Student: The site on this DUF2835 domain-containing protein from Thiohalophilus sp. mixes exposed hydrophobic side chains with charged ones. How can an antibody Fv cover the first while accommodating the second?

The target is: MQQITFSLDLSGGQCEKYYAGRVRYVQVQSDDGRQVRFPARALLPYIGHDGVYGRFVLQLDAGNRLIALERLC

The starting design is: VH: EVQLVESGGGLVQPGGSLRLSCAASGFTISSNPMHWVRQAPGKGLEWVASIDPYKGDTSYADSVKGRFTISADTSKNTAYLQMNSLRAEDTAVYYCARAGSIGFDYWGQGTLVTVSS VL: DIQMTQSPSSLSASVGDRVTITCRASQSGFSIFAWYQQKPGKAPKLLIYSDDELQSGVPSRFSGSRSGTDFTLTISSLQPEDFATYYCQQLGPFSVTFGQGTKVEIK

Backbone model:
């Protein structure tokens, strides 16, 4: 199992592309400098009216499949 | 281990008020959105409200909007549901649940609210 | 609000049967789906999340699928411990909706 940490600071307006279905993946730069992308629907539990914020860990299996997206606070 | 424990249920008259608590352990509630889901006797699950304690964002089902208020006290690791103007149709077992990218993975045992004359 | 229409409301089946339960969302959108199992007197238990992913410890006879606004839970070979009520759930950015439930009973 691999863990990749990163921060999000996306306004409600910046999340609109996901609501509309125009963009299906989120791309972020991890703390160690890698470009990482994951399905936008993994953000659904954390999206609020003002967008999505916080520090996150992306948990991947041995085949680089998404297991979970967790917020660290 | 993650645990959620609801409390504060009981018998209340129509028009009355009641405050439910959901005490969390094994995680910090600011990390996860918290939800209340109710189930009337013999009926299905009905979502009631959510709070993300990280920034205090809340959402409510139409059936309770204006009457119920969800809140959280991160220093006590506890979510609350303030229920005002209670009606007979609010009679249910109230569950709290934790949400994350893997769904509502932990639920409490439920607390019964009975609204009756 | 998105409505979830779950069918059937109940069914009777024998051990070993293939059981299929469906839910239909009233509209498409940015959302994910889950399935829960509930036994009498207990809190619901997560079976399927993110449309088709099995929760840890859930037997492989359970599977989920999505086609547009139609969602299916399948139990490939029903076991005695599977007699319960099943609920679908839609999670959107600002609301959560459950189906009305499907009670699976022994024939």
């Amino acid at each position: 199992m691999q863990q990749i940490t990163f921060s999000l600071d996306l306004s409600g307006g910046q999340c609109e592309k996901y609501y509309a279905g125009r963009v299906r993946y989120v791309q972020v730069q991890s703390d160690d400098g890698r470009q990482v992308r994951f399905p936008a629907r993994a953000l659904l539990p954390y999206i609020g009216h003002d967008g999505v914020y916080g520090r996150f860990v992306l948990q991947l299996d041995a085949g680089n499949r998404l297991i979970a997206l967790e917020r660290l606070c | 281990e993650v645990q959620l424990v609801e409390s504060g249920g009981g018998l209340v008259q129509p028009g009355g008020s009641l405050r439910l608590s959901c005490a969390a352990s094994g995680f910090t509630i600011s990390s996860n959105p918290m939800h209340w889901v109710r189930q009337a006797p013999g009926k299905g699950l009905e979502w009631v409200a959510s709070i993300d304690p990280y920034k205090g964002d809340t959402s409510y089902a139409d059936s309770v909007k204006g009457r119920f208020t969800i809140s959280a006290d991160t220093s006590k690791n506890t979510a609350y549901l303030q229920m005002n103007s209670l009606r007979a149709e609010d009679t249910a077992v109230y569950y709290c649940a934790r949400a994350g990218s893997i769904g509502f993975d932990y639920w409490g045992q439920g607390t019964l609210v009975t609204v009756s004359s | 609000d998105i409505q979830m229409t779950q069918s059937p409301s109940s069914l009777s089946a024998s051990v070993g049967d293939r059981v299929t339960i469906t839910c239909r969302a009233s509209q498409s959108g940015f959302s994910i789906f889950a399935w829960y199992q509930q036994k009498p007197g207990k809190a619901p238990k997560l079976l399927i999340y993110s449309d088709d992913e099995l929760q840890s410890g859930v037997p492989s006879r359970f599977s989920g699928s999505r086609s547009g606004t139609d969602f299916t839970l399948t139990i490939s070979s029903l076991q005695p411990e599977d007699f319960a009520t099943y609920y679908c759930q839609q999670l959107g950015p600002f609301s959560v909706t459950f189906g009305q439930g499907t009670k699976v009973e022994i024939k």

Tutor: We can compare mutants, remembering that every structure and binding verdict is computed, not measured. HC and LC mark the antibody's heavy and light chains, each numbered sequentially.

Student: HC D57 hydrogen-bonds to target H49's side chain and backbone, while HC G100 grazes target P45 and Y46. True or false: HC D57E/G100K boosts predicted affinity.

Tutor: False; it goes down. HC K100 forms a salt bridge with target E70, but HC E57 loses the H49 side-chain bond and approaches target D50, which may repel it.

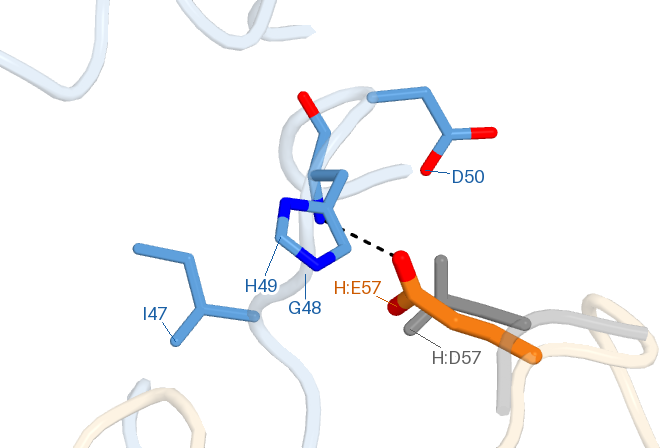
HC D57E beside target H49 and D50, with the old side chain gray, the new orange and the target blue. Throughout, dashed lines are the polar contacts of just the one model drawn; only those that persist from model to model count as bonds in the text.

Student: HC D52 forms a salt bridge with target R71, and LC I32 rests on target R41 and L44. Would ordering HC D52N with LC I32L give me a better binder?

Tutor: No, a worse one is predicted. HC N52 bonds to target Y46's backbone instead, and LC L32 shifts to target P45. Losing the charge pair is the likely cost.

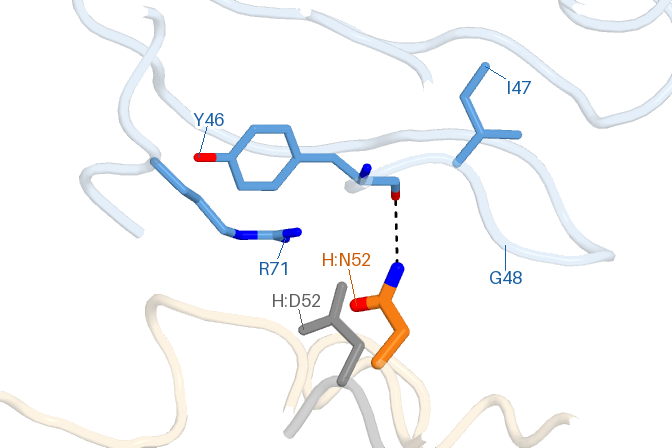
HC D52N near target Y46 and R71.

Student: HC I102 brushes target I67 and A68; LC L91 sits against target L44 and P45. Is HC I102R with LC L91M worth pursuing?

Tutor: Yes, it is predicted to bind better, so both replacements carry forward. HC R102 still barely reaches the target and LC M91 keeps only P45, so the contacts don't explain the gain.

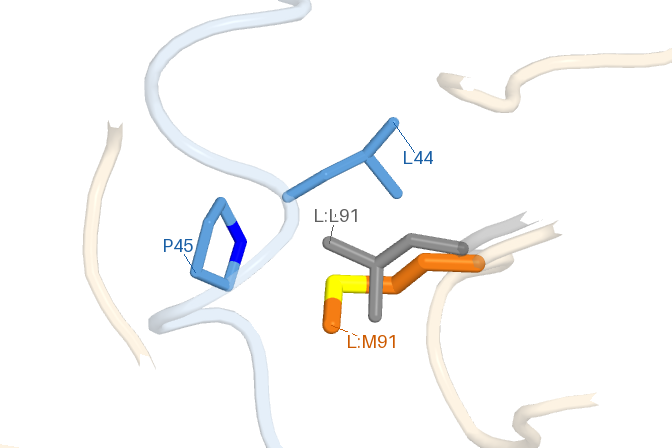
LC L91M beside target L44 and P45.

Student: HC D57 holds target H49, and LC G92 skims target L44. Tell me whether HC D57T with LC G92N binds better or worse than the best design so far.

Tutor: Worse, as modelled. HC T57 bonds to target D50 instead, and LC N92 finds no lasting contact. The new bond may be a poor substitute for those to H49.

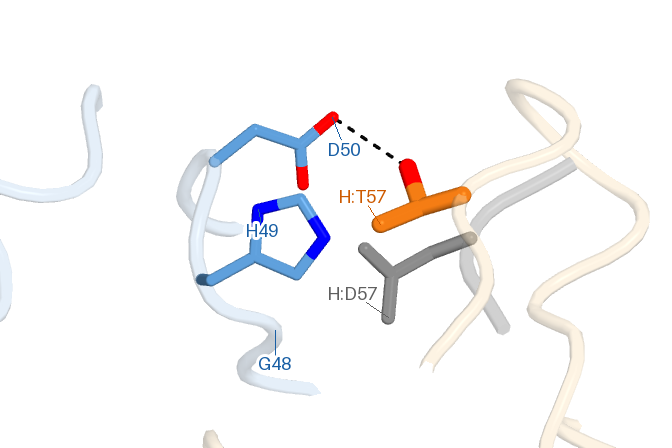
HC D57T beside target H49 and D50.

Student: HC T58 hardly touches target H49, while HC S101 hydrogen-bonds to target L69's backbone. Which direction does predicted binding move with HC T58H/S101L?

Tutor: Downward. HC H58 stays marginal. HC L101 contacts target A42, L66 and A68 but has no hydroxyl for the backbone bond, which the added packing apparently cannot replace.

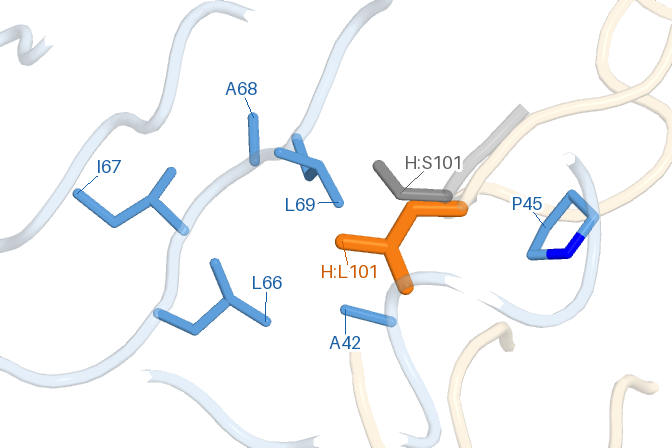
HC S101L among target A42, L66, A68 and L69.

Student: HC P33 lies against target Y46, and LC F30 nestles among target Y18, Y19, A40, R41, L44 and I47. True or false: HC P33D with LC F30A raises predicted affinity.

Tutor: False; it falls sharply, and no reliable complex emerges. Removing the aromatic ring probably empties a broad patch, while aspartate brings charge to a nonpolar contact. Either could be responsible.

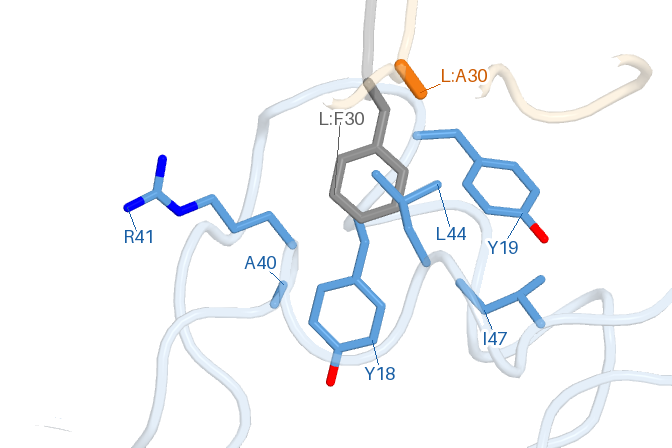
LC F30A, overlaid on the earlier pose, among target Y18, Y19, L44 and I47.

Student: HC S30 bonds through its backbone to target R71, and LC I32 now touches target R41, L44 and P45. Would HC S30L with LC I32L give me a better binder?

Tutor: Yes, by prediction, and this becomes the best design so far. Both leucines keep those contacts, leaving the gain unexplained. LC I32L is evidently tolerable here, which casts more suspicion on HC D52N earlier.

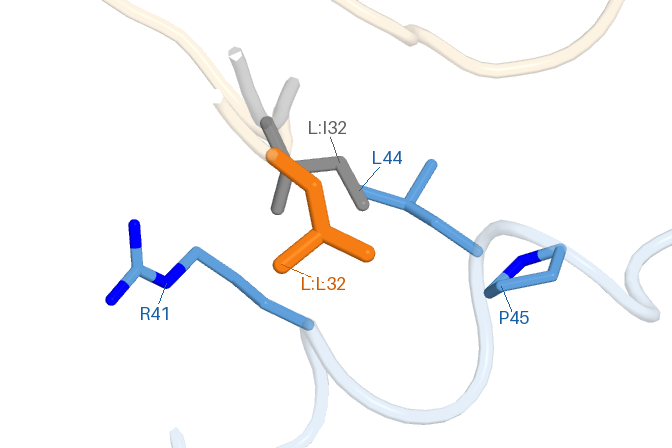
LC I32L beside target R41, L44 and P45.

Student: HC P33 meets target Y46; HC S101 touches target A68 and bonds to L69. Is HC P33I/S101V worth pursuing?

Tutor: No, it is predicted to bind far worse, with no trustworthy pose. Valine cannot supply serine's hydrogen bond, and replacing proline may reshape the loop.

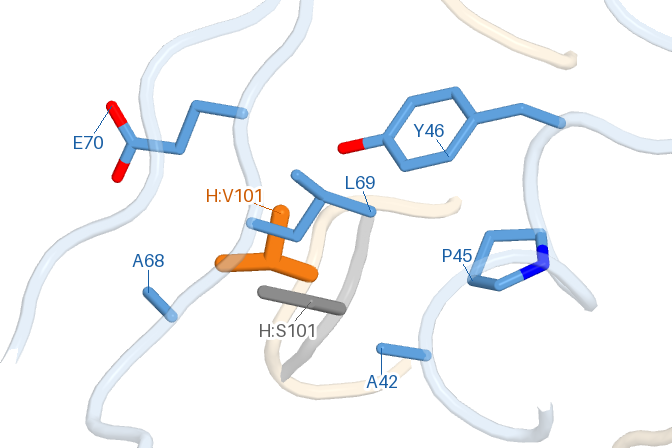
HC S101V, overlaid on the earlier pose, near target A68 and L69.

Student: HC D57 still holds target H49, and HC G100 lies just beside target P45 and Y46. Does HC D57Q/G100Y leave binding better or worse?

Tutor: Far worse in the prediction, with no dependable placement. Glutamine may be too long for aspartate's bonding geometry, and tyrosine may crowd the space glycine leaves.

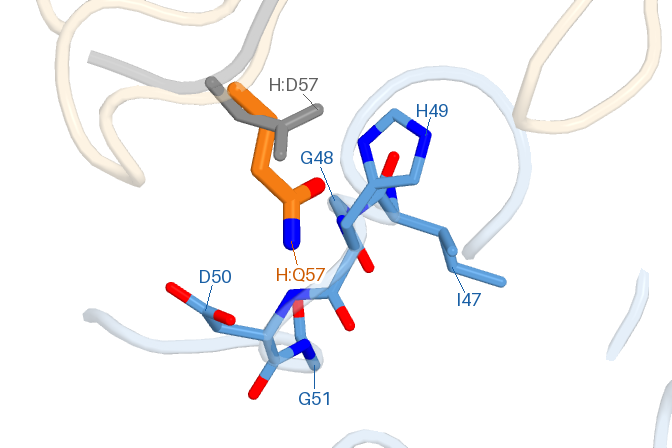
HC D57Q, overlaid on the earlier pose, near target H49 and D50.

Student: HC D52 pairs with target R71, and LC F94 covers target Y19, I47, G48 and H49. Which way does computed binding move with HC D52L and LC F94L?

Tutor: Steeply downward. HC L52 leans on target Y46 without a salt bridge, and LC L94 retains only G48 and H49. Both losses plausibly contribute.

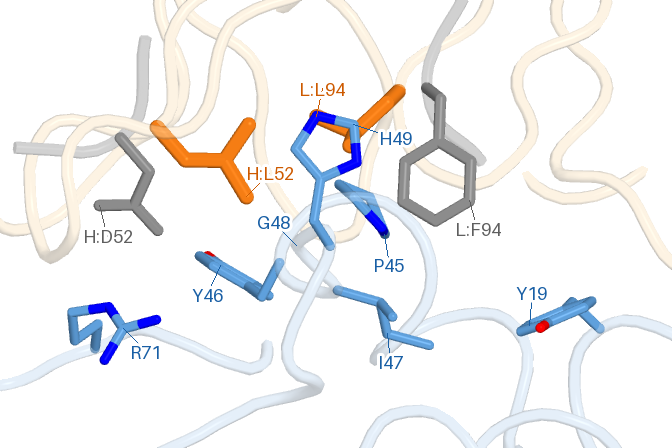
LC F94L and HC D52L with target Y19, Y46, I47, H49 and R71.

Student: HC S101 bonds to target L69, and LC L32 adjoins target R41, L44 and P45. True or false: HC S101K with LC L32R boosts predicted affinity.

Tutor: False; it drops heavily, and the pose is uncertain. Arginine would put positive charge beside target R41, while lysine is probably too long to mimic serine.

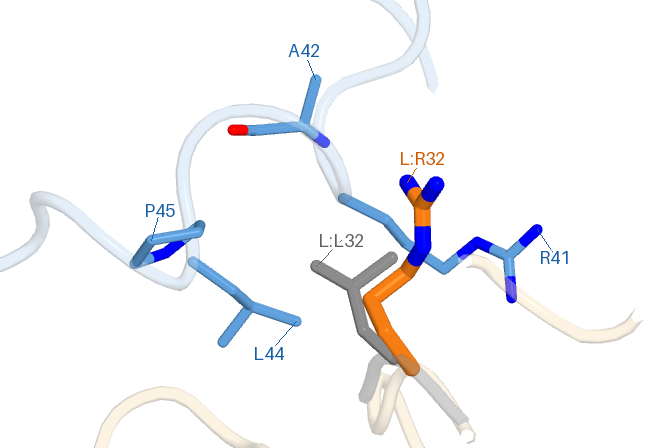
LC L32R, overlaid on the earlier pose, near target R41, L44 and P45.

Student: HC S31 hydrogen-bonds to target R71's backbone, and HC D57 to target H49. Would ordering HC S31E/D57T get me a better binder?

Tutor: No, a much worse one is expected. HC E31 merely touches target C73, HC T57 again switches to target D50, and HC S101 loses its bond to target L69. Short polar side chains seem to fit these spots closely.

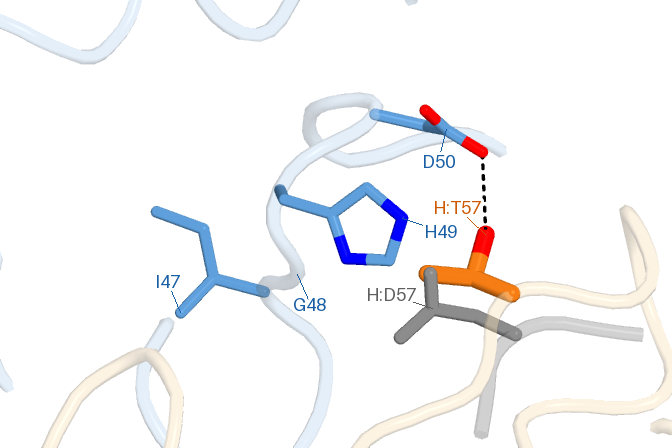
HC D57T near target G48, H49 and D50.

Student: HC S31 has that bond to target R71, and LC D51 forms a salt bridge with target R41. Is HC S31R with LC D51N worth pursuing?

Tutor: No, modelled binding is far worse. HC R31 lies against target R71 and L72 without the hydrogen bond, and LC N51 disengages. Adding positive charge and removing negative charge near target arginines probably hurts.

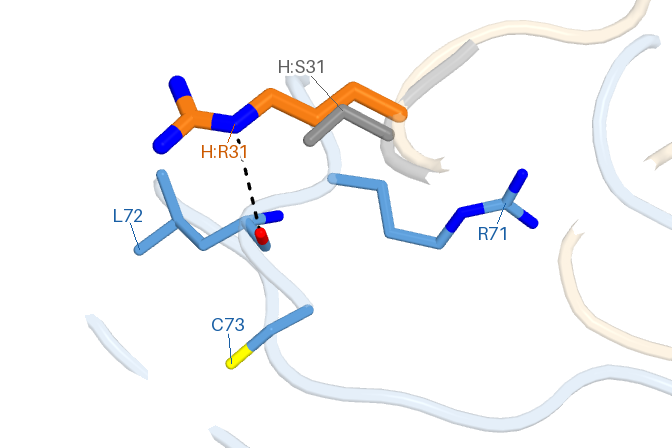
HC S31R beside target R71, L72 and C73.

Student: HC T28 touches target C73, and LC P93 sits on target Y19 and L44. Does HC T28E with LC P93L bind better or worse?

Tutor: Neither; predicted binding looks about equal, so the best design so far stays. HC E28 keeps C73, and LC L93 trades L44 for target I47, perhaps an even hydrophobic exchange.

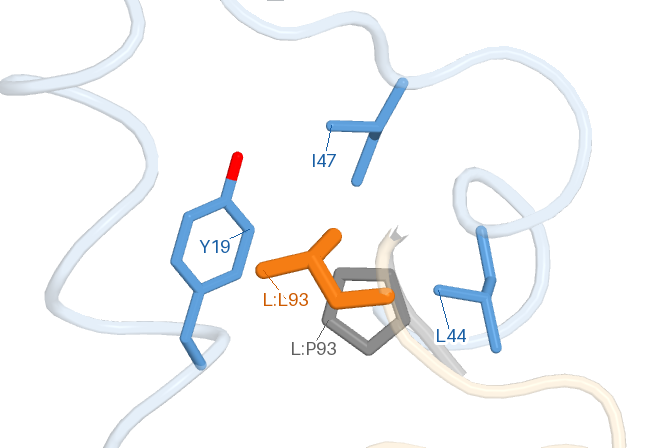
LC P93L among target Y19, L44 and I47.

Student: Neither HC M34 nor LC E53 makes steady contact with the target. Which direction does predicted binding move with HC M34I and LC E53I?

Tutor: Upward, and both are kept. HC I34 still makes no steady contact, and LC I53 only grazes target L66 and I67. But HC R102 now bonds to target Q59, touches A68 and forms a salt bridge with E70, suggesting an indirect benefit from one or both replacements.

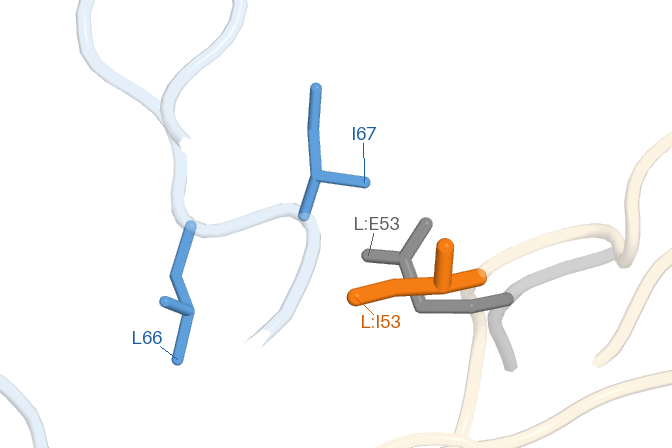
LC E53I near target L66 and I67.

Student: Which design is best overall, and what does this target want?

Tutor: That last mutant, combining HC S30L/M34I/I102R with LC I32L/E53I/L91M, is predicted to bind far better than the start, with a confidently modelled interface.

Its sequence is: VH: EVQLVESGGGLVQPGGSLRLSCAASGFTILSNPIHWVRQAPGKGLEWVASIDPYKGDTSYADSVKGRFTISADTSKNTAYLQMNSLRAEDTAVYYCARAGSRGFDYWGQGTLVTVSS VL: DIQMTQSPSSLSASVGDRVTITCRASQSGFSLFAWYQQKPGKAPKLLIYSDDILQSGVPSRFSGSRSGTDFTLTISSLQPEDFATYYCQQMGPFSVTFGQGTKVEIK

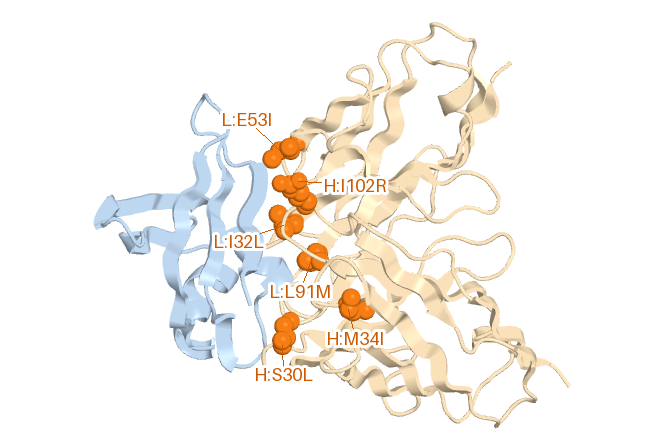
The final complex, with the target pale blue, the binder pale orange and the changed side chains as orange spheres.

Tutor: Replacements came in pairs, so individual roles remain inferences. The predictions favor aromatic LC F30 and F94, with nonpolar LC L32 and M91, over the target surface spanning Y19 and L44 to H49, plus HC P33 against target Y46.

Around that core, they favor aspartates at HC 52 for target R71, LC 51 for target R41 and HC 57 for target H49. Serines suit HC 31 and 101, where they reach the target's backbone, and HC R102 can pair with target E70. HC 28 and LC 93 appear more tolerant.

They argue against shrinking the aromatics, enlarging HC G100, trading short hydrogen-bonding side chains for bulk, or placing like charges beside target R41, R71 or D50.